The target is the thiamine biosynthesis protein ThiS from Alteromonas: MALVVSGKPLNYRLLRGARYVERTMQITVNDKVTEVVEGLSLKQLIEDLSVDENGLALAVNQQVINRTLWPQHALHADDQVTLFTVVAGG

The starting design was a 66-residue minibinder: ETFTIFDPNGRPLAEARKDPNDPNYILVYYKGKLLARLRIVLVDPEIEEYDVYNDGVFIGPLRREQ

Modelled complex:
């Protein structure tokens, strides 16, 4: 179900059974344009994408981010996120 | 002597090679640009560990467990 205000569709979702309007933004994850909630953290992004953190490295705008900072690192519109896994080639 | 770095879905993402000037490091290139240098800390059948550097700055450990 979508709530429309001023002719533009708005995103919403349930939280504890209540509906509320949420704003979204676009980021890029490994060259794929991805729509996410404004202010989403790197940790939440990884969880939303169901990515295994084992061996995972992550950069935002070509700056590698220490994994201990992922829970507090808020994303911004047009951020370019690069996720890669260090595994044996092939 | 280059090898492929994959994204979490198994798709090619980046290229890597051992640093020709220091074999204790792996250089990771994303879209032709050096994204990271990984210093080999431990390579063992159950655990791999690297120290990650970005633009000469130590970022932190990168650890993979079996």
């Amino acid at each position: 179900m979508a709530l429309v205000v001023s002719g533009k569709p708005l995103n919403y979702r349930l939280l504890r059974g209540a509906r509320y309007v949420e704003r979204t933004m676009q980021i890029t994850v490994n060259d794929k344009v991805t729509e996410v909630v404004e202010g989403l953290s790197l940790k939440q992004l990884i969880e939303d994408l169901s990515v295994d953190e084992n061996g995972l490295a992550l950069a935002v705008n070509q700056q590698v981010i220490n994994r201990t900072l992922w829970p507090q690192h808020a994303l911004h519109a047009d951020d370019q996120v690069t996720l890669f896994t260090v595994v044996a080639g092939g | 002597e280059t090898f492929t770095i994959f994204d979490p879905n198994g798709r090619p993402l980046a290229e890597a090679r051992k640093d020709p000037n220091d074999p204790n490091y792996i250089l990771v290139y994303y879209k032709g640009k050096l994204l990271a240098r990984l210093r080999i800390v431990l390579v063992d059948p159950e655990i791999e560990e690297y120290d990650v550097y970005n633009d000469g700055v130590f970022i932190g450990p990168l650890r993979r467990e079996q």

The site lay along the target's C-terminal strand, from Thr82 onward, where Phe84 and Val86 offered hydrophobic surface. It also took in the target's Asn30 and Asp31 and much of the stretch from Val51 to Asn66. Every structure and outcome here was predicted by a model, and none has been tested experimentally. In each round, mutations were made in the best design so far, called the template, and the variant was compared with it.

Round 1 changed the binder's aspartate 7 to glutamate and leucine 13 to isoleucine. Asp7 had only grazed the target around Asn30 and Phe84, while Leu13 had rested against both. The variant came out behind in the prediction. Both new side chains touched Asn30, but Ile13 no longer reached Phe84. Isoleucine branches closer to the backbone than leucine, which may have cost it that contact, though the glutamate could share the blame.

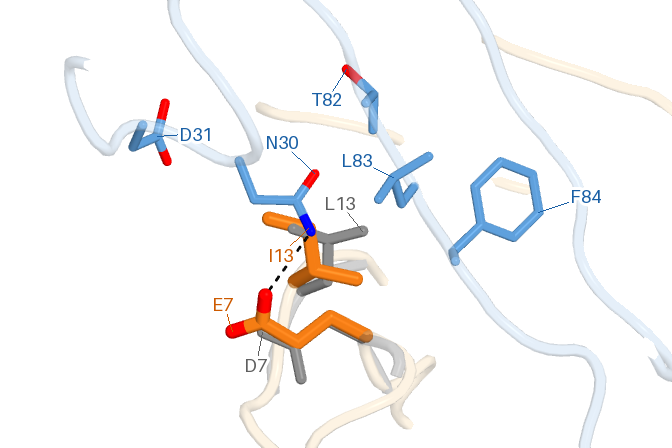
Leucine 13 to isoleucine and aspartate 7 to glutamate near the target's Asn30 and Phe84, with old side chains gray, new ones orange and target residues blue. These views use one predicted model apiece and draw its polar contacts as dashes; some don't hold up in repeat predictions, and the text doesn't count them.

In round 2, the binder's isoleucine 5 went to valine and leucine 38 to arginine. Ile5 had lain against the target's Phe84, and Leu38 had brushed Val86. The prediction put this pair far behind. No reliable pose emerged, so there were no new contacts to read. Shortening one hydrophobic side chain and putting a charge near Val86 could each have disturbed the packing.

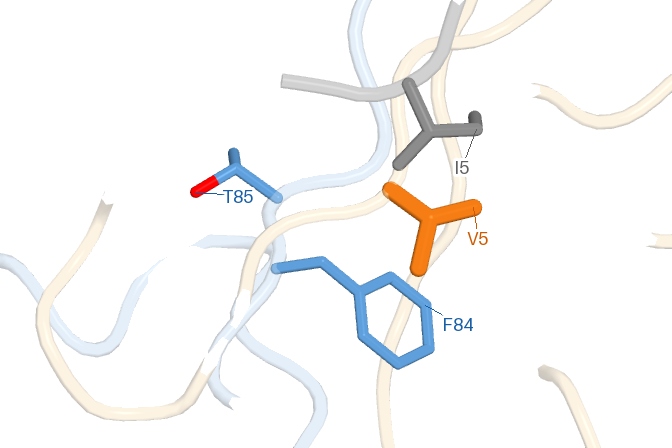
Isoleucine 5 to valine, overlaid on the template's pose beside the target's Phe84 and Thr85.

Round 3 took the binder's glutamate 1 to histidine and threonine 4 to tyrosine. Neither old residue had made steady contact with the target. This variant came out ahead and became the template. His1 only skimmed the target's Gly89, but Tyr4 formed a backbone hydrogen bond with Val87. Nearby, the binder's Thr2 paired with the backbone of Gly89, Phe3 met Ala88, and Ile5 reached Val86. The gain probably came from this longer pairing between strands, although the two mutations were not tried separately.

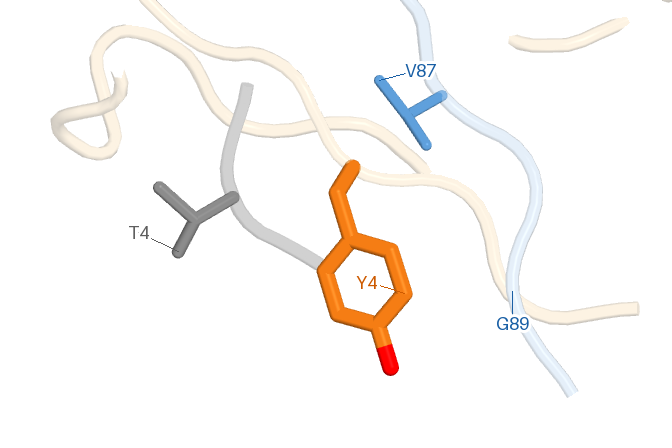
Threonine 4 to tyrosine by the target's Val87 and Gly89, with the old binder overlaid on the new pose.

Round 4 mutated the binder's valine 43 to isoleucine and leucine 62 to methionine. Val43 had touched the target's Ala88, and Leu62 had sat among Gly55, Leu56, Ala57 and Val86. The result fell behind the template. Ile43 kept its contact, while Met62 left Leu56 and extended to Phe84 and Thr85. Reaching more of the target did not help, and the contacts do not explain why.

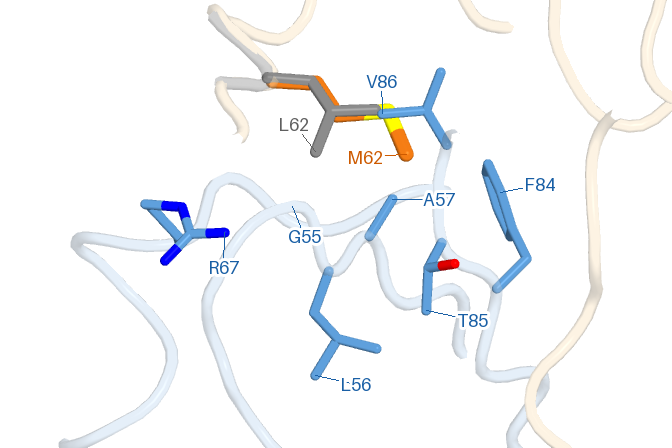
Leucine 62 to methionine among the target's Gly55, Leu56, Ala57, Phe84 and Val86.

For round 5, the binder's threonine 2 became asparagine and leucine 35 became methionine. Thr2 had paired with the backbone of the target's Gly89, and Leu35 had nestled against Ala59, Gln62, Thr82 and Phe84. In the prediction, the variant finished far behind. Asn2 kept the backbone bond, but Met35 lost Gln62, as did the binder's Asn54. These changes seem small for such a drop. Asparagine favors strands less than threonine does, which may have mattered.

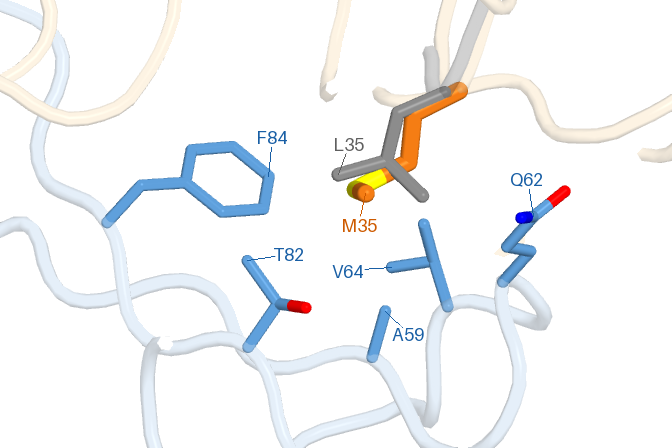
Leucine 35 to methionine beside the target's Ala59, Gln62, Thr82 and Phe84.

Round 6 changed the binder's tyrosine 4 to leucine and arginine 64 to tyrosine. Tyr4 had been bonded to the backbone of the target's Val87, and Arg64 had leaned on Gly55 and Val87. This design came out well behind. Tyr64 added contact with the target's Asn54, but Leu4 had no steady partner, and the binder's Thr2 and Ile5 lost Gly89 and Val86. The extended strand pairing had come undone, suggesting that a side chain can help decide whether backbone bonds form.

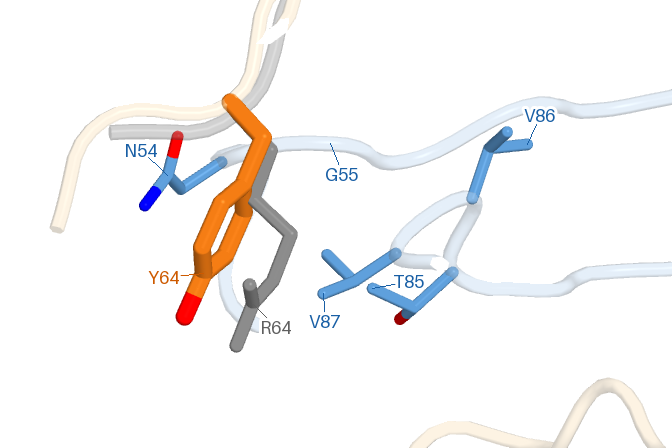
Arginine 64 to tyrosine near the target's Asn54, Gly55 and Val87.

In round 7, the binder's lysine 33 went to phenylalanine and leucine 35 to alanine. Both had touched the target's Gln62, with Leu35 also covering Ala59, Thr82 and Phe84. The variant landed far behind, and the model could not place it with confidence. Alanine may have left a hollow over that patch, or a rigid ring may have suited polar Gln62 poorly.

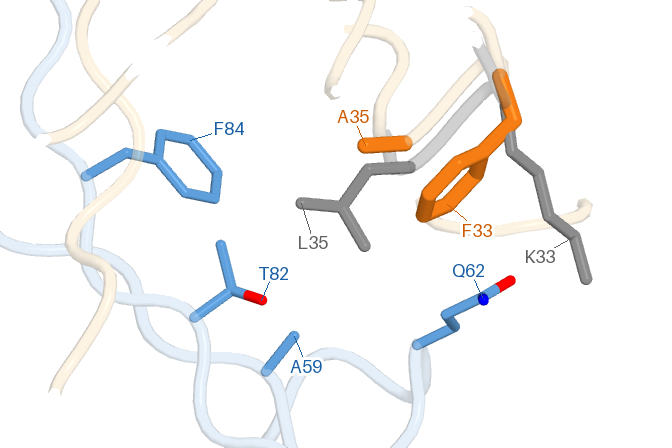
Leucine 35 to alanine and lysine 33 to phenylalanine, overlaid on the template's pose by the target's Ala59, Gln62, Thr82 and Phe84.

Round 8 took the binder's lysine 31 to glutamine and leucine 62 to lysine. Lys31 had formed a salt bridge with the target's Asp31, and Leu62 had lain between Val86 and the Gly55 to Ala57 stretch. The prediction left this pair behind the template. Gln31 offered Asp31 only a neutral hydrogen bond, and Lys62 made no steady contact. Losing the charge pair is a plausible cause, as is bringing a long, charged side chain to a mostly nonpolar spot.

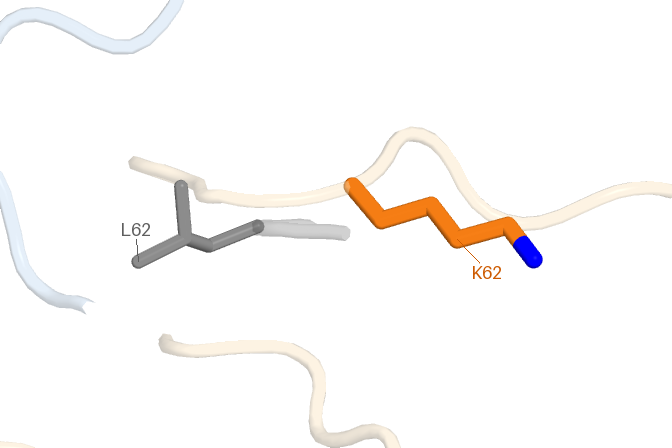
Leucine 62 to lysine, with the old binder overlaid on the new pose and no target residue close enough to draw.

Round 9 mutated the binder's leucine 38 to phenylalanine and asparagine 54 to aspartate. Leu38 had touched the target's Val86, while Asn54 had hydrogen-bonded to the backbone of Gln62 and Val64. The variant came out far behind. Its pose shifted, with Phe38 against Ala57, Val64 and Phe84, Asp54 bonded to Asn66, and the pairing with Val87 and Gly89 gone. The larger ring may have displaced the binder, and aspartate lacks the amide that lets asparagine donate hydrogen bonds.

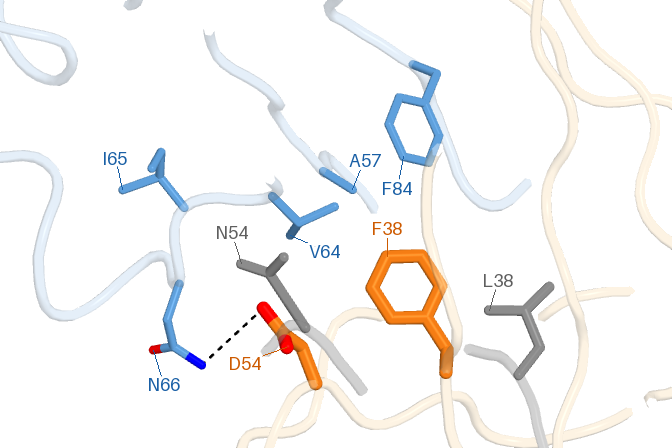
Asparagine 54 to aspartate and leucine 38 to phenylalanine near the target's Ala57, Val64, Asn66 and Phe84, with the old binder overlaid on the new pose.

For round 10, the binder's leucine 35 became methionine and leucine 62 became serine. Leu35 had covered the target's Ala59, Gln62, Thr82 and Phe84, and Leu62 had met Gly55, Leu56, Ala57 and Val86. This pair pulled ahead in the prediction and was carried forward as the template. Met35 kept all of leucine's partners, while Ser62 touched only Val86. The binder's Phe6 gained another hydrogen bond to Thr85, Ile26 reached Val86 and Tyr50 reached Ala88, although Leu38 and Glu48 lost their contacts. A small residue at 62 may have let its neighbors settle against the target. Methionine 35 had also appeared in round 5, so its value seems to depend on the accompanying mutation.

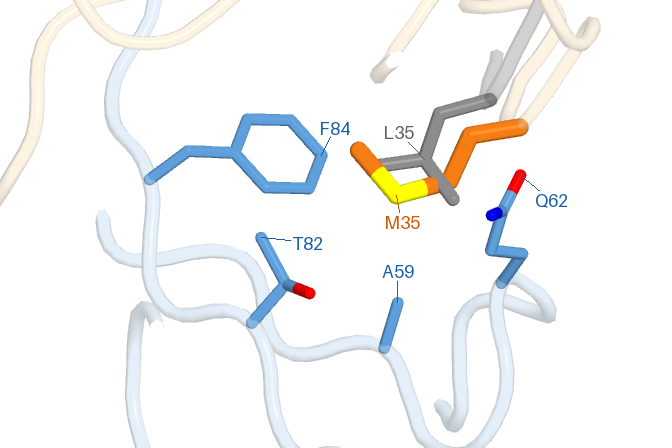
Leucine 35 to methionine against the target's Ala59, Gln62, Thr82 and Phe84.

Round 11 changed the binder's asparagine 54 to valine and isoleucine 59 to valine. In the new template, Asn54 had touched the target's Val64 and hydrogen-bonded to Asn66. Ile59 had rested on Gly55 and Ala57, with its backbone bonded to Gly55 and Arg67. The variant dropped far behind and had no dependable pose. Valine cannot make side-chain hydrogen bonds at 54 and fills less space at 59, so either change may have loosened this edge.

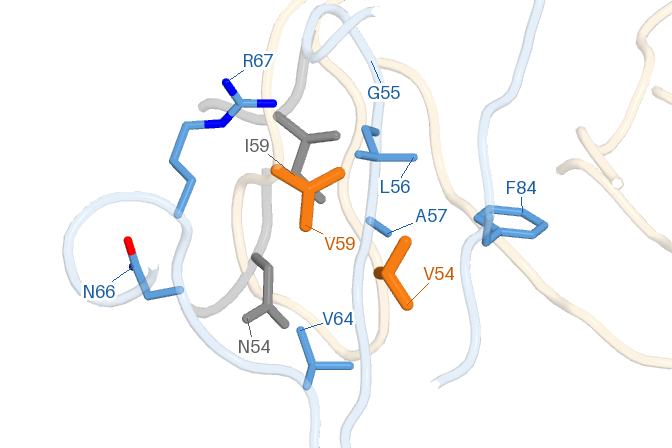
Isoleucine 59 to valine and asparagine 54 to valine near the target's Gly55, Ala57, Val64, Asn66 and Arg67.

In round 12, the binder's proline 61 went to threonine and arginine 63 to isoleucine. Pro61 had lain against the target's Asn54. Arg63 had hydrogen-bonded to that residue's backbone and paired its own backbone with Val86 and Ala88. Here the prediction put the variant a long way behind. Its placement was uncertain, perhaps because it had lost proline's stiffness or arginine's link between two parts of the target.

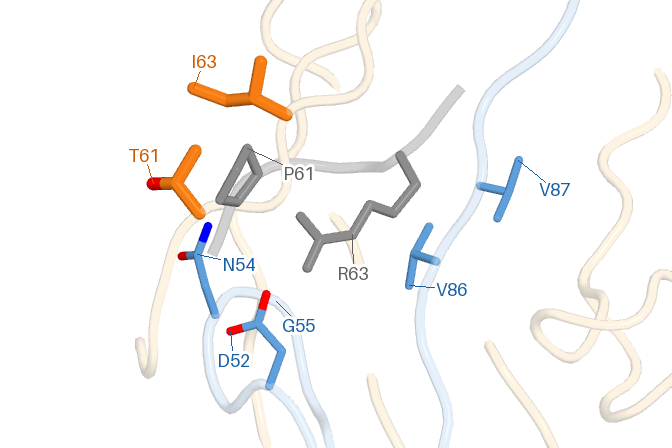
Arginine 63 to isoleucine and proline 61 to threonine, overlaid on the template's pose by the target's Asn54, Val86 and Val87.

Round 13 took the binder's isoleucine 59 to valine and arginine 64 to tryptophan. Ile59 had sat on the target's Gly55 and Ala57, whereas Arg64 had only grazed Val87 and Ala88. The design came out far behind, without a trustworthy pose. Both variants carrying Val59 had now fared this way, hinting that isoleucine's extra carbon mattered, though the bulky tryptophan could also have been responsible.

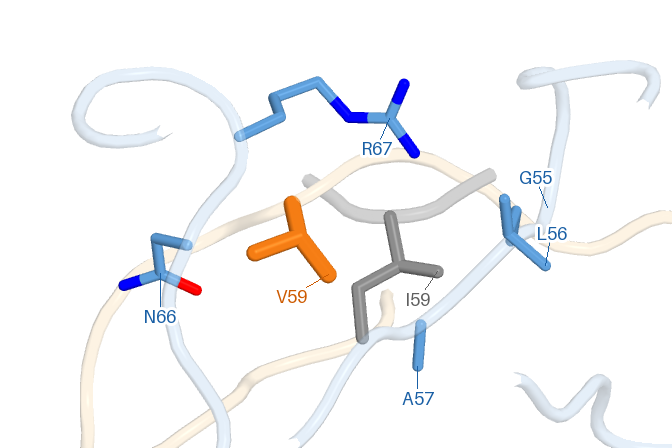
Isoleucine 59 to valine, overlaid on the template's pose near the target's Gly55, Ala57 and Arg67.

Round 14 mutated the binder's aspartate 7 to leucine and arginine 64 to histidine. Both had been marginal, Asp7 brushing the target's Asn30, Leu83 and Thr85, and Arg64 brushing Val87 and Ala88. The variant fell far behind. Leu7 settled on Asn30 and His64 stayed peripheral, while the binder's Phe6 lost its added bond to Thr85. Asp7 may have helped shape the loop after the first strand, but the contacts leave the size of the drop unexplained.

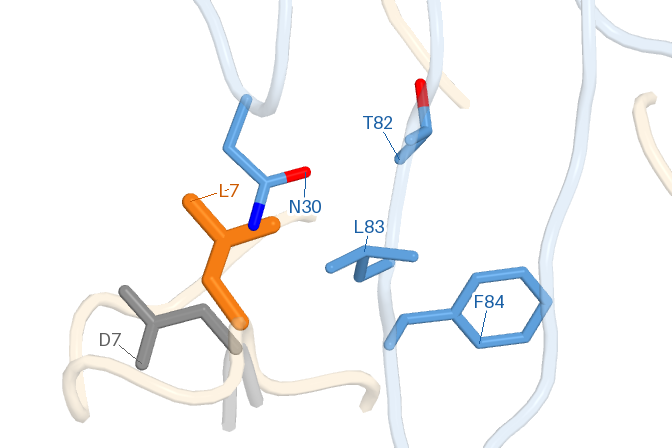
Aspartate 7 to leucine near the target's Asn30, Leu83 and Phe84.

For round 15, the binder's tyrosine 4 became valine and isoleucine 5 became alanine. Tyr4 had both paired with and lain against the target's Val87, and Ile5 had spanned Phe84 and Val86. The prediction placed this variant well behind. Val4 kept only the backbone bond, Ala5 reached only Phe84, and Phe6 again lost its added bond to Thr85. The smaller side chains probably covered too little of the target's strand.

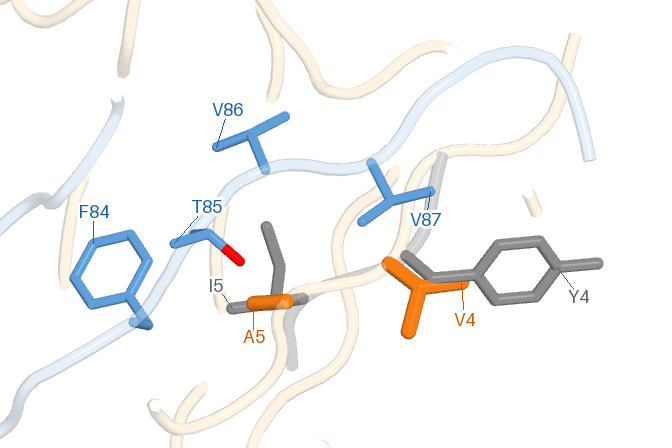
Tyrosine 4 to valine and isoleucine 5 to alanine along the target's Phe84 to Val87.

Round 16 changed the binder's serine 62 to isoleucine and arginine 63 to asparagine. Ser62 had touched the target's Val86, and Arg63 had bonded to the backbones of Asn54, Val86 and Ala88. This pair ended up far behind. Ile62 still met Val86, but Asn63 merely skimmed Ala88, and the binder's Ile26 lost Val86. Renewed bulk at 62 or the shorter side chain at 63 likely unseated the loop.

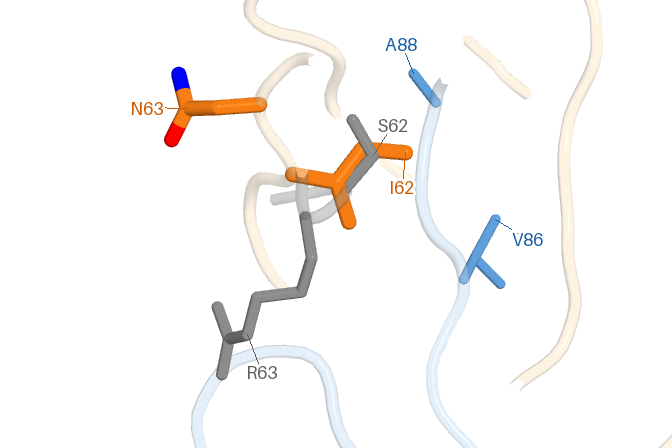
Arginine 63 to asparagine and serine 62 to isoleucine by the target's Val86 and Ala88, with the old binder overlaid on the new pose.

In round 17, the binder's lysine 33 went to arginine and methionine 35 to phenylalanine. Both had contacted the target's Gln62, and Met35 had also covered Ala59, Thr82 and Phe84. The variant came out far behind, and no convincing pose was found. A rigid ring may have been too bulky where leucine and methionine had fitted, although arginine's part cannot be separated out.

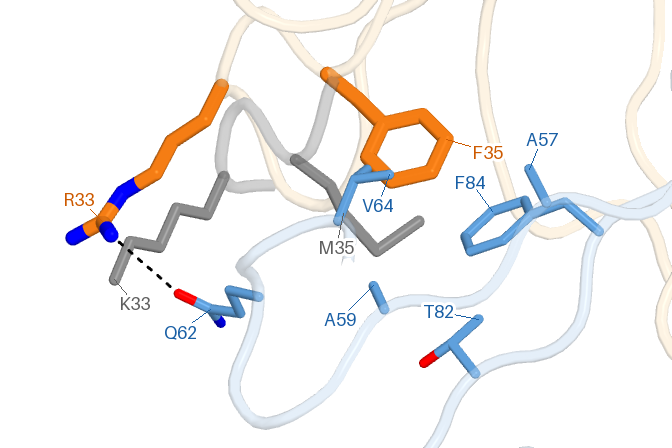
Methionine 35 to phenylalanine and lysine 33 to arginine near the target's Ala59, Gln62, Thr82 and Phe84.

The best design overall was the template from round 10, carrying His1, Tyr4, Met35 and Ser62. It came out far ahead of the start, with a confidently predicted interface.

Its sequence was: HTFYIFDPNGRPLAEARKDPNDPNYILVYYKGKLMARLRIVLVDPEIEEYDVYNDGVFIGPSRREQ

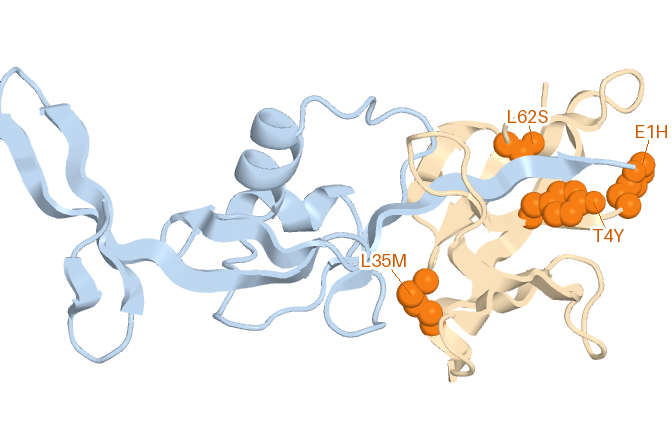
The whole final complex, with the target pale blue, the binder pale orange and the side chains that differ from the start as orange spheres.

Because mutations always came in pairs, preferences at single positions remain inferences. Above all, the predictions favor a binder strand, positions 2 to 6, paired with the target from Thr85 to Gly89, with a large aromatic at 4 over Val87 and isoleucine at 5 across Phe84 and Val86. They favor a medium, flexible hydrophobic residue at binder position 35 over the target's Ala59, Thr82 and Phe84, along with leucine at 13 against Phe84 and lysine at 31 opposite Asp31. On the other flank, they favor the binder's Asn54 bonding to Asn66, Ile59 resting on Gly55 and Ala57, a small residue at 62, and Arg63 linking the target's Asn54 to its C-terminal strand. They argue against shrinking binder positions 4, 5 or 59, putting alanine or a ring at 35, adding charge or bulk at 38, and placing a ring at 64.